User: What chemical problem does this site on a pyrin domain-containing protein from Sander lucioperca pose for a 92-residue minibinder?

Target sequence: MEIPRKVVLGILDDLGADDFEEFKWHLQGVLNDFPAIPKSKLENENRVKTVNTMFQTYGKDTTKVTKIVLENMYQNELAQKLSETMNE

Starting binder: NNNKKVKAKDVREFEYLFLDILSEMDYIVDKNGGQPKLKKVQKKRGKQLDKAFDDFEKEIKKKPRLSVVVKYMKKLLKIRKKFLKDAEKVLN

Model: The site is mostly helical and mixes grease with charge. The target's hydrophobic L9 and V48 lie among basic R5, K6 and K49, acidic D13, and polar N46, N52 and Q56. The binder's first two helices must cover nonpolar surface without stranding polar groups. All structures and binding effects here are computed, not measured.

User: Binder S23, in helix 1, hydrogen-bonds to target R5. Is predicted binding worse or better with S23->M?

Model: Worse. Methionine only grazes target P4 and R5, and losing the hydroxyl's hydrogen bond probably explains the drop. The starting design stays.

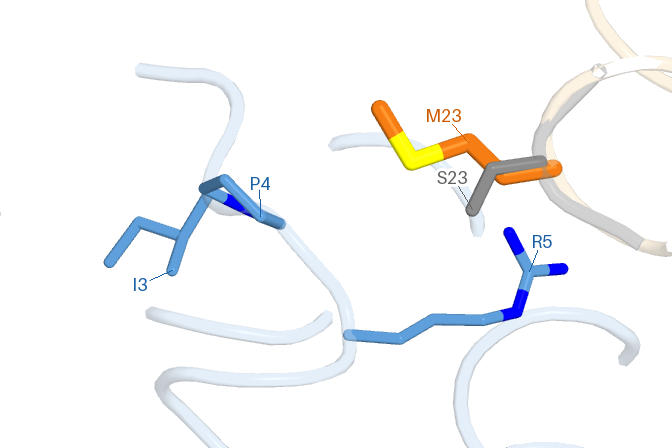
S23->M near target P4 and R5, with the old side chain gray, the new one orange and target residues blue. The close-ups each come from a single predicted structure, whose polar contacts are dashed; the discussion ignores those that don't recur across predictions.

User: Binder L22 rests against target R5 and N52, while G46, in helix 2, has no steady contact. Is predicted binding enhanced by L22->F/G46->E?

Model: Yes, greatly, and this becomes the best design so far. F22 keeps both partners, and E46 hydrogen-bonds to target Q56. A broader ring and an added polar link could both help, but their shares cannot be separated.

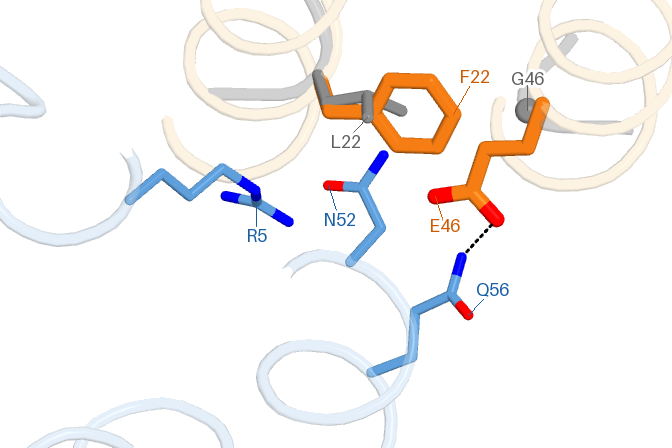
L22->F/G46->E with target R5, N52 and Q56.

User: Binder L19 nestles among target R5, L9 and V48. Summarise the predicted consequence of L19->K.

Model: Greatly reduced binding, with no reliable placement of the binder. Lysine would likely bury a positive charge against hydrophobic residues and close to R5. L19 stays.

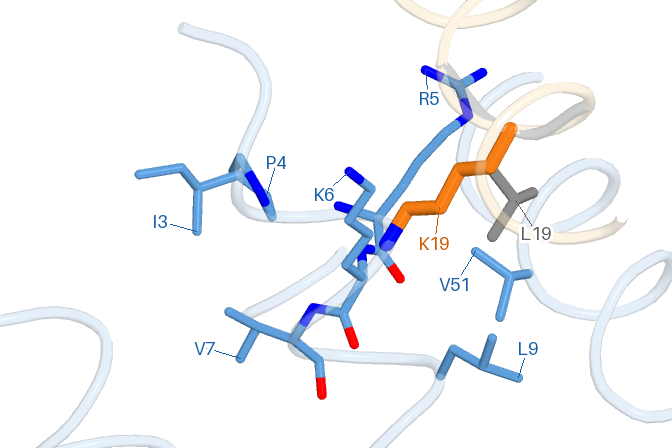
L19->K laid onto the earlier design's position, near target R5, K6 and L9.

User: Binder E46 hydrogen-bonds to target Q56, and D54 forms a salt bridge with target K49. Does E46->A/D54->S tend to improve or spoil modelled binding?

Model: It tends to spoil it, so both are dropped. Alanine loses steady contact, and serine offers K49 only a neutral hydrogen bond. Either loss could be responsible.

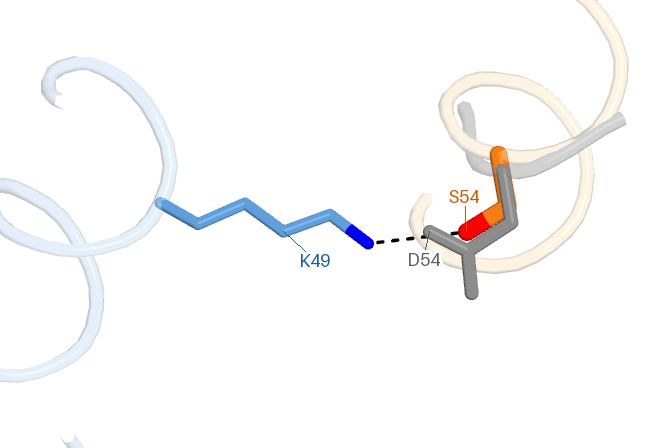
D54->S beside target K49.

User: Binder F53, in helix 2, lies against target V48 and K49. With E46's link to target Q56 also in play, is predicted binding worse or better with E46->G/F53->M?

Model: Worse, and neither is kept. Glycine makes no steady contact, and methionine touches K49 but leaves V48. The cost could come from the missing hydrogen bond, thinner packing or glycine's poor fit in helices.

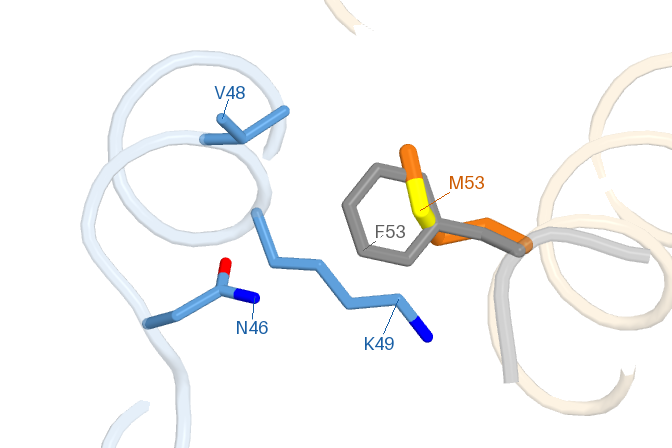
F53->M with target N46, V48 and K49.

User: Binder F22 covers target R5 and N52, and E46 still reaches target Q56. Is predicted binding enhanced by F22->I/E46->L?

Model: No, it is greatly diminished, and both are discarded. Isoleucine retains only N52, leucine merely brushes Q56, and binder L19 loses target L9. A branched side chain may cover R5 less well than a flat ring, though the lost hydrogen bond confounds this.

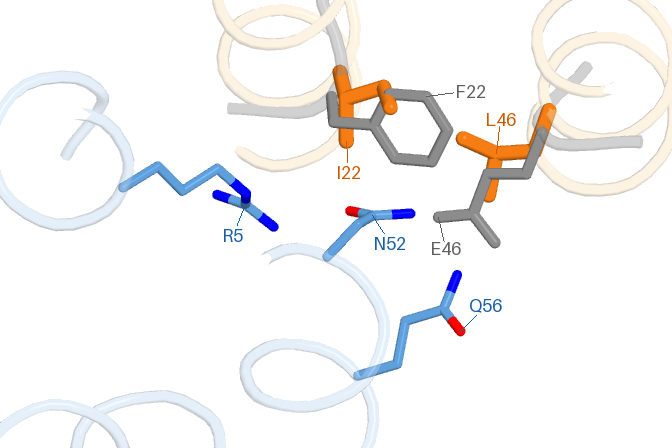
F22->I/E46->L with target R5, N52 and Q56.

User: Binder D50 just skims target K49, and E57 hydrogen-bonds to target N46. Summarise the predicted consequence of D50->N/E57->K.

Model: Reduced binding, so the acids stay. N50 still skims K49, while K57 finds no steady partner. Besides removing a hydrogen bond, the pair makes helix 2 more positive, which plausibly suits K49 poorly.

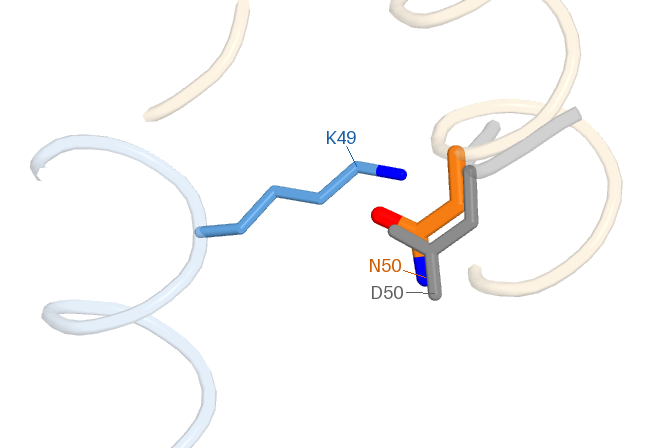
D50->N beside target K49.

User: Back to binder S23 and its hydrogen bond with target R5. Does S23->D tend to improve or spoil modelled binding?

Model: It tends to improve it, giving a new best design so far. Aspartate sits against target P4 and R5, hydrogen-bonds to R5's backbone and forms a salt bridge with its side chain. Engaging both parts of the arginine apparently outweighs the loss of binder D20's salt bridge to target K6.

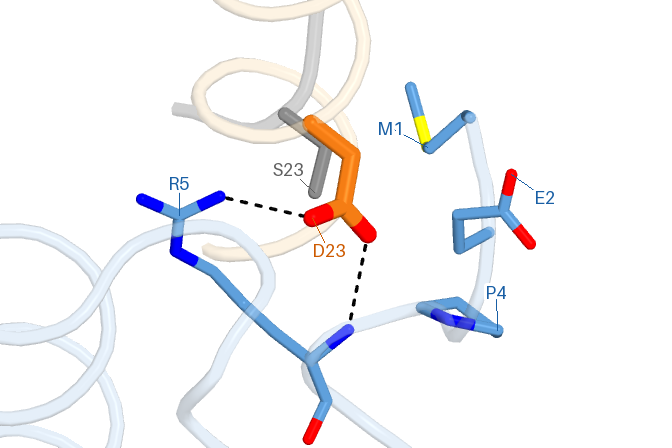
S23->D with target E2, P4 and R5.

User: Binder D23 now holds target P4 and R5, and E46 bonds to target Q56. Is predicted binding worse or better with D23->L/E46->R?

Model: Far worse, so neither carries forward. L23 leans on R5 and R46 on Q56, without the polar bonds. Binder F22 loses R5, and Y16 loses target L9. Gains elsewhere, including the restored bridge from binder D20 to target K6, do not compensate. Removing two acids from a face meeting a basic site is a likely cause.

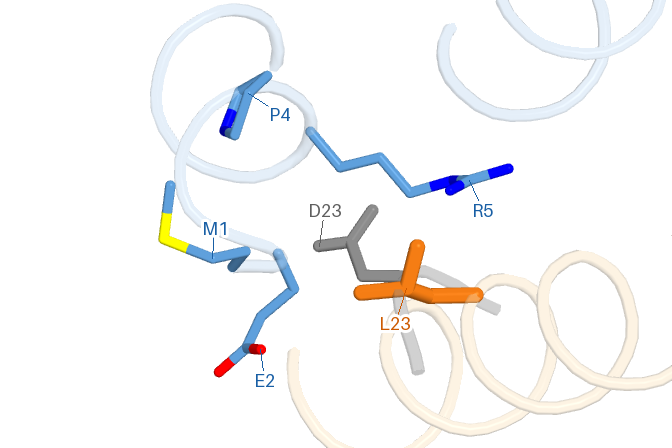
D23->L with target E2, P4 and R5.

User: Binder F22 touches target R5 and N52, and D23 grips R5 and touches target P4. Is predicted binding enhanced by F22->N/D23->V?

Model: No, it is sharply diminished, and both are rejected. N22 keeps only N52, and V23 rests against target E2 and R5. Binder Y16 and L19 both leave target L9, although other contacts appear. R5 loses a ring and a countercharge together, which may shift the helix.

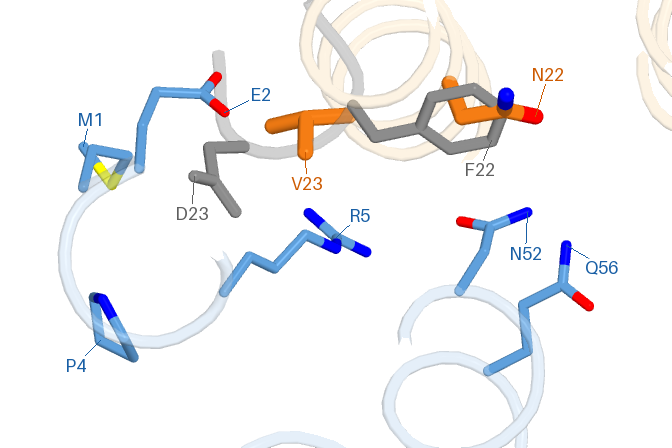
F22->N/D23->V with target E2, P4, R5 and N52.

User: Binder E15 lies against target V48, and F22 against target R5 and N52. Summarise the predicted consequence of E15->D/F22->W.

Model: Essentially unaltered binding, so the best design so far stands. D15 still meets V48, and W22 keeps both partners while reaching target Q56. A shorter acid and a larger ring seem tolerated together.

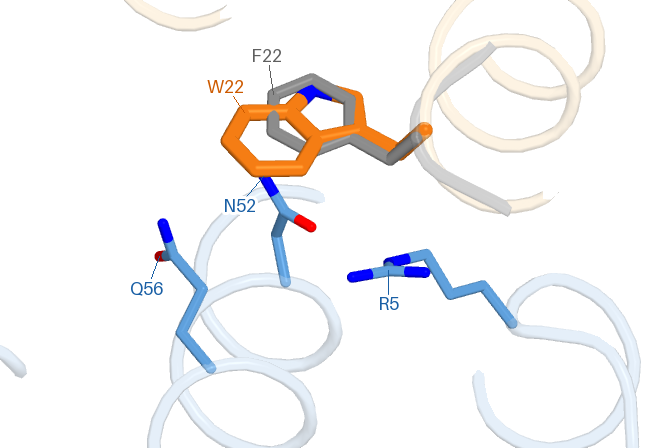
F22->W with target R5, N52 and Q56.

User: Binder R12 forms a salt bridge with target D13, and F18 contacts target V48. Does R12->Q/F18->Y tend to improve or spoil modelled binding?

Model: It seems to do neither and is not adopted. Q12 has no steady contact, while Y18 keeps V48 and hydrogen-bonds to target N52. The new bond may offset the lost bridge, or both may matter little.

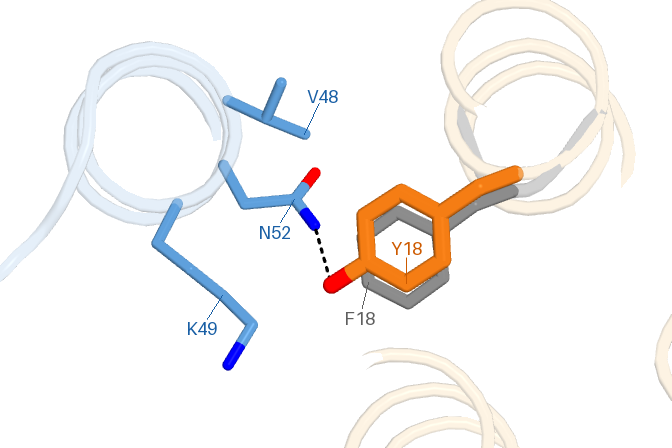
F18->Y with target V48, K49 and N52.

User: Binder L19 spans target R5, L9 and V48. Is predicted binding worse or better with L19->V?

Model: Worse, so leucine remains. Valine touches target R5 and K6 but neither L9 nor V48. Binder D20 regains its bridge to K6, while R12 loses target D13. Valine is hydrophobic but probably too short for this spot.

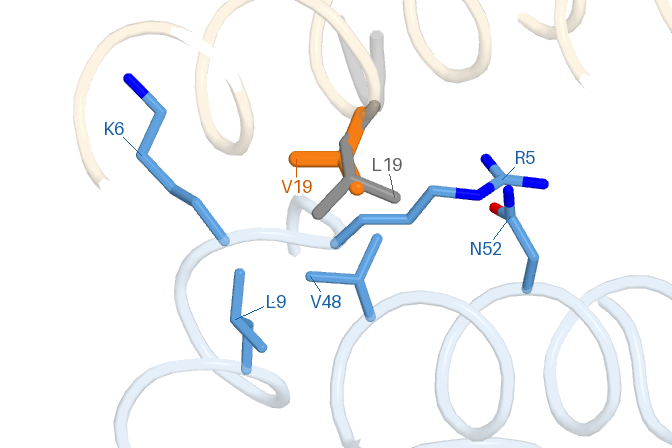
L19->V with target R5, K6, L9 and V48.

User: Binder E15 sits against target V48. Is predicted binding enhanced by E15->M?

Model: No, it is diminished, and E15 stays. Methionine still touches V48, while binder R12's bridge to target D13 disappears. That bridge was also absent from R12->Q/F18->Y without a net cost, so the contacts do not clearly explain this result.

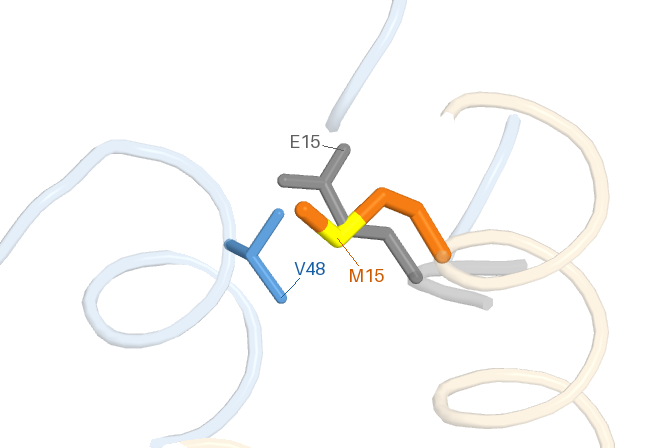
E15->M beside target V48.

User: Binder Y27 has no steady target contact, and F53 lies against target V48 and K49. Summarise the predicted consequence of Y27->L/F53->M.

Model: Binding is about the same, and neither is kept. L27 also stays clear, M53 only brushes V48 and K49, and binder E57 gains a salt bridge to K49. That may compensate for looser packing. It also suggests that E46->G contributed to the earlier decline with F53->M, although the backgrounds differ.

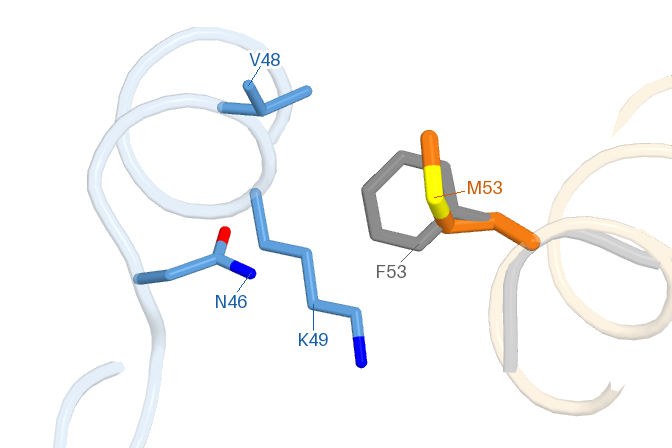
F53->M in this design, with target N46, V48 and K49.

User: Binder F18 touches target V48, and E46 hydrogen-bonds to target Q56. Does F18->W/E46->N tend to improve or spoil modelled binding?

Model: It tends to improve it, and both enter the best design so far. W18 covers target V48 and N52, while binder N46 only grazes Q56. The wider ring is a plausible source of the gain, but neither mutation is tested alone. The bond to Q56 is evidently dispensable here.

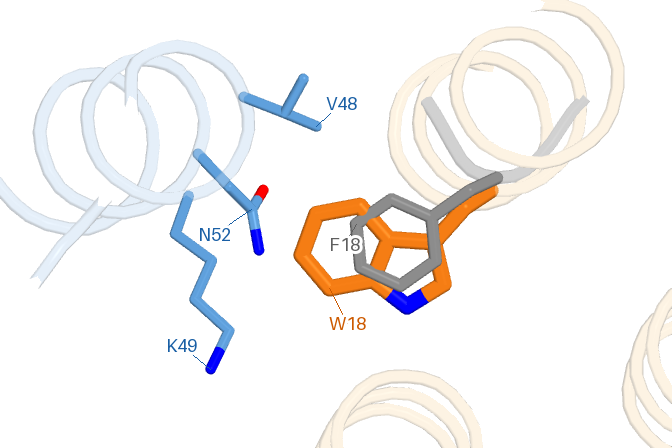
F18->W with target V48, K49 and N52.

User: Binder Y16 lies along target K6 and L9, and W18 over target V48 and N52. Is predicted binding worse or better with Y16->W/W18->N?

Model: Far worse, so both are set aside. W16 keeps K6 and L9, but N18 scarcely reaches V48 and N52. Lost aromatic coverage at 18 is the likelier cause, though W16 may contribute.

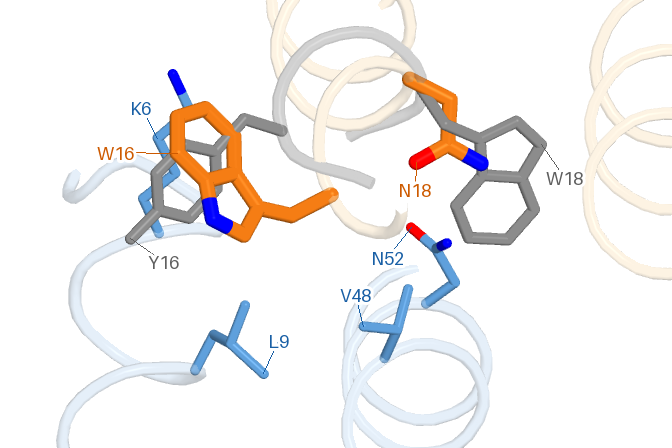
Y16->W/W18->N with target K6, L9, V48 and N52.

User: Binder L19 contacts target R5, L9 and V48, and D26 forms a salt bridge with R5. Is predicted binding enhanced by L19->A/D26->A?

Model: No, it is greatly diminished, and neither is retained. The binder has no dependable placement from which to read contacts. Alanine at 19 would presumably leave a hollow, while alanine at 26 removes a countercharge for R5.

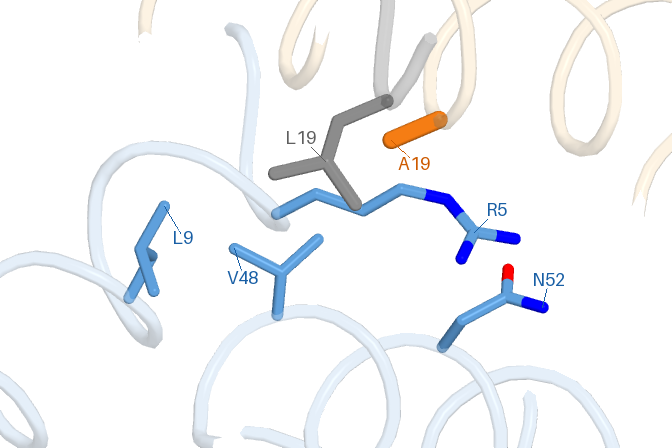
L19->A with target R5, L9, V48 and N52.

User: Binder W18 covers target V48 and N52, next to L19 on target R5, L9 and V48. Summarise the predicted consequence of W18->F/L19->E.

Model: Greatly reduced binding, again without a trustworthy arrangement, so both are dropped. Earlier designs accommodate F18, which points to glutamate. Burying its charge against L9 and V48 is probably costly, even with R5 nearby.

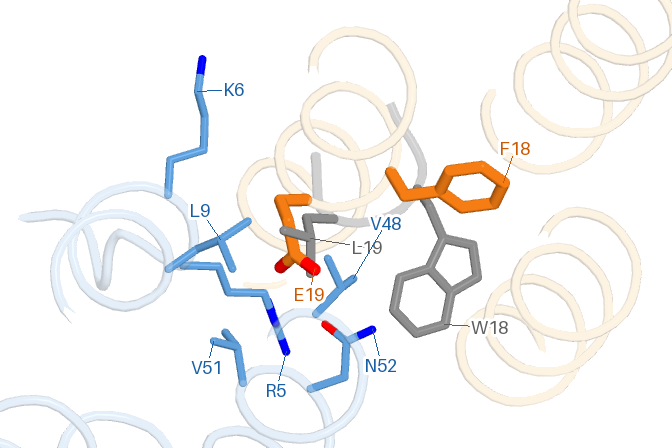
W18->F/L19->E with target R5, L9, V48 and N52.

User: Which design is best overall?

Model: The one carrying F18->W/L22->F/S23->D/G46->N. It is predicted to bind far better than the start, with a confidently modelled interface.

Final binder: NNNKKVKAKDVREFEYLWLDIFDEMDYIVDKNGGQPKLKKVQKKRNKQLDKAFDDFEKEIKKKPRLSVVVKYMKKLLKIRKKFLKDAEKVLN

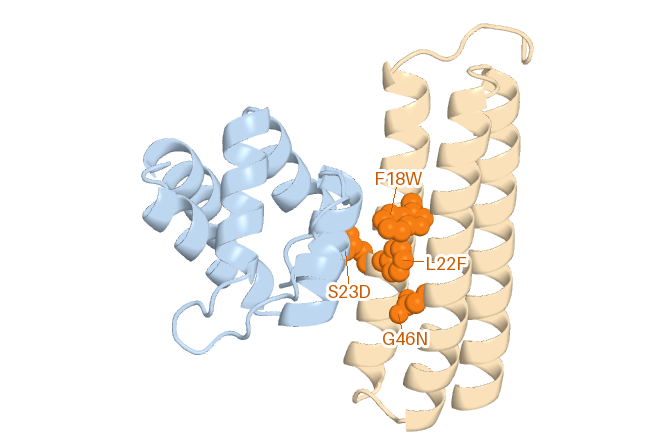
The whole final complex, with the target pale blue, the binder pale orange and side chains that differ from the start as orange spheres.

User: What does this target want from a binder?

Model: The predictions favor a hydrophobic center on helix 1, with leucine at binder 19 spanning target R5, L9 and V48. Aromatic rings flank it: tryptophan at 18 over V48 and N52, and phenylalanine or possibly tryptophan at 22 against R5 and N52. The evidence for these rings comes from paired mutations. Binder Y16 covers target K6 and L9.

Around that center they favor acids. Aspartate at 23 gives the clearest single gain, joining binder D26 at target R5. Binder E15 beats methionine beside V48. On helix 2, D54 meets target K49 and E57 meets target N46, though neither is tested alone. Binder positions 12, 46 and 53 appear more negotiable, depending on the accompanying mutation.

The predictions argue against charged or smaller residues at 19, hydrophobic residues at 23, small nonaromatic ones at 18 or 22, and stripping negative charge from around the target's R5 and K49.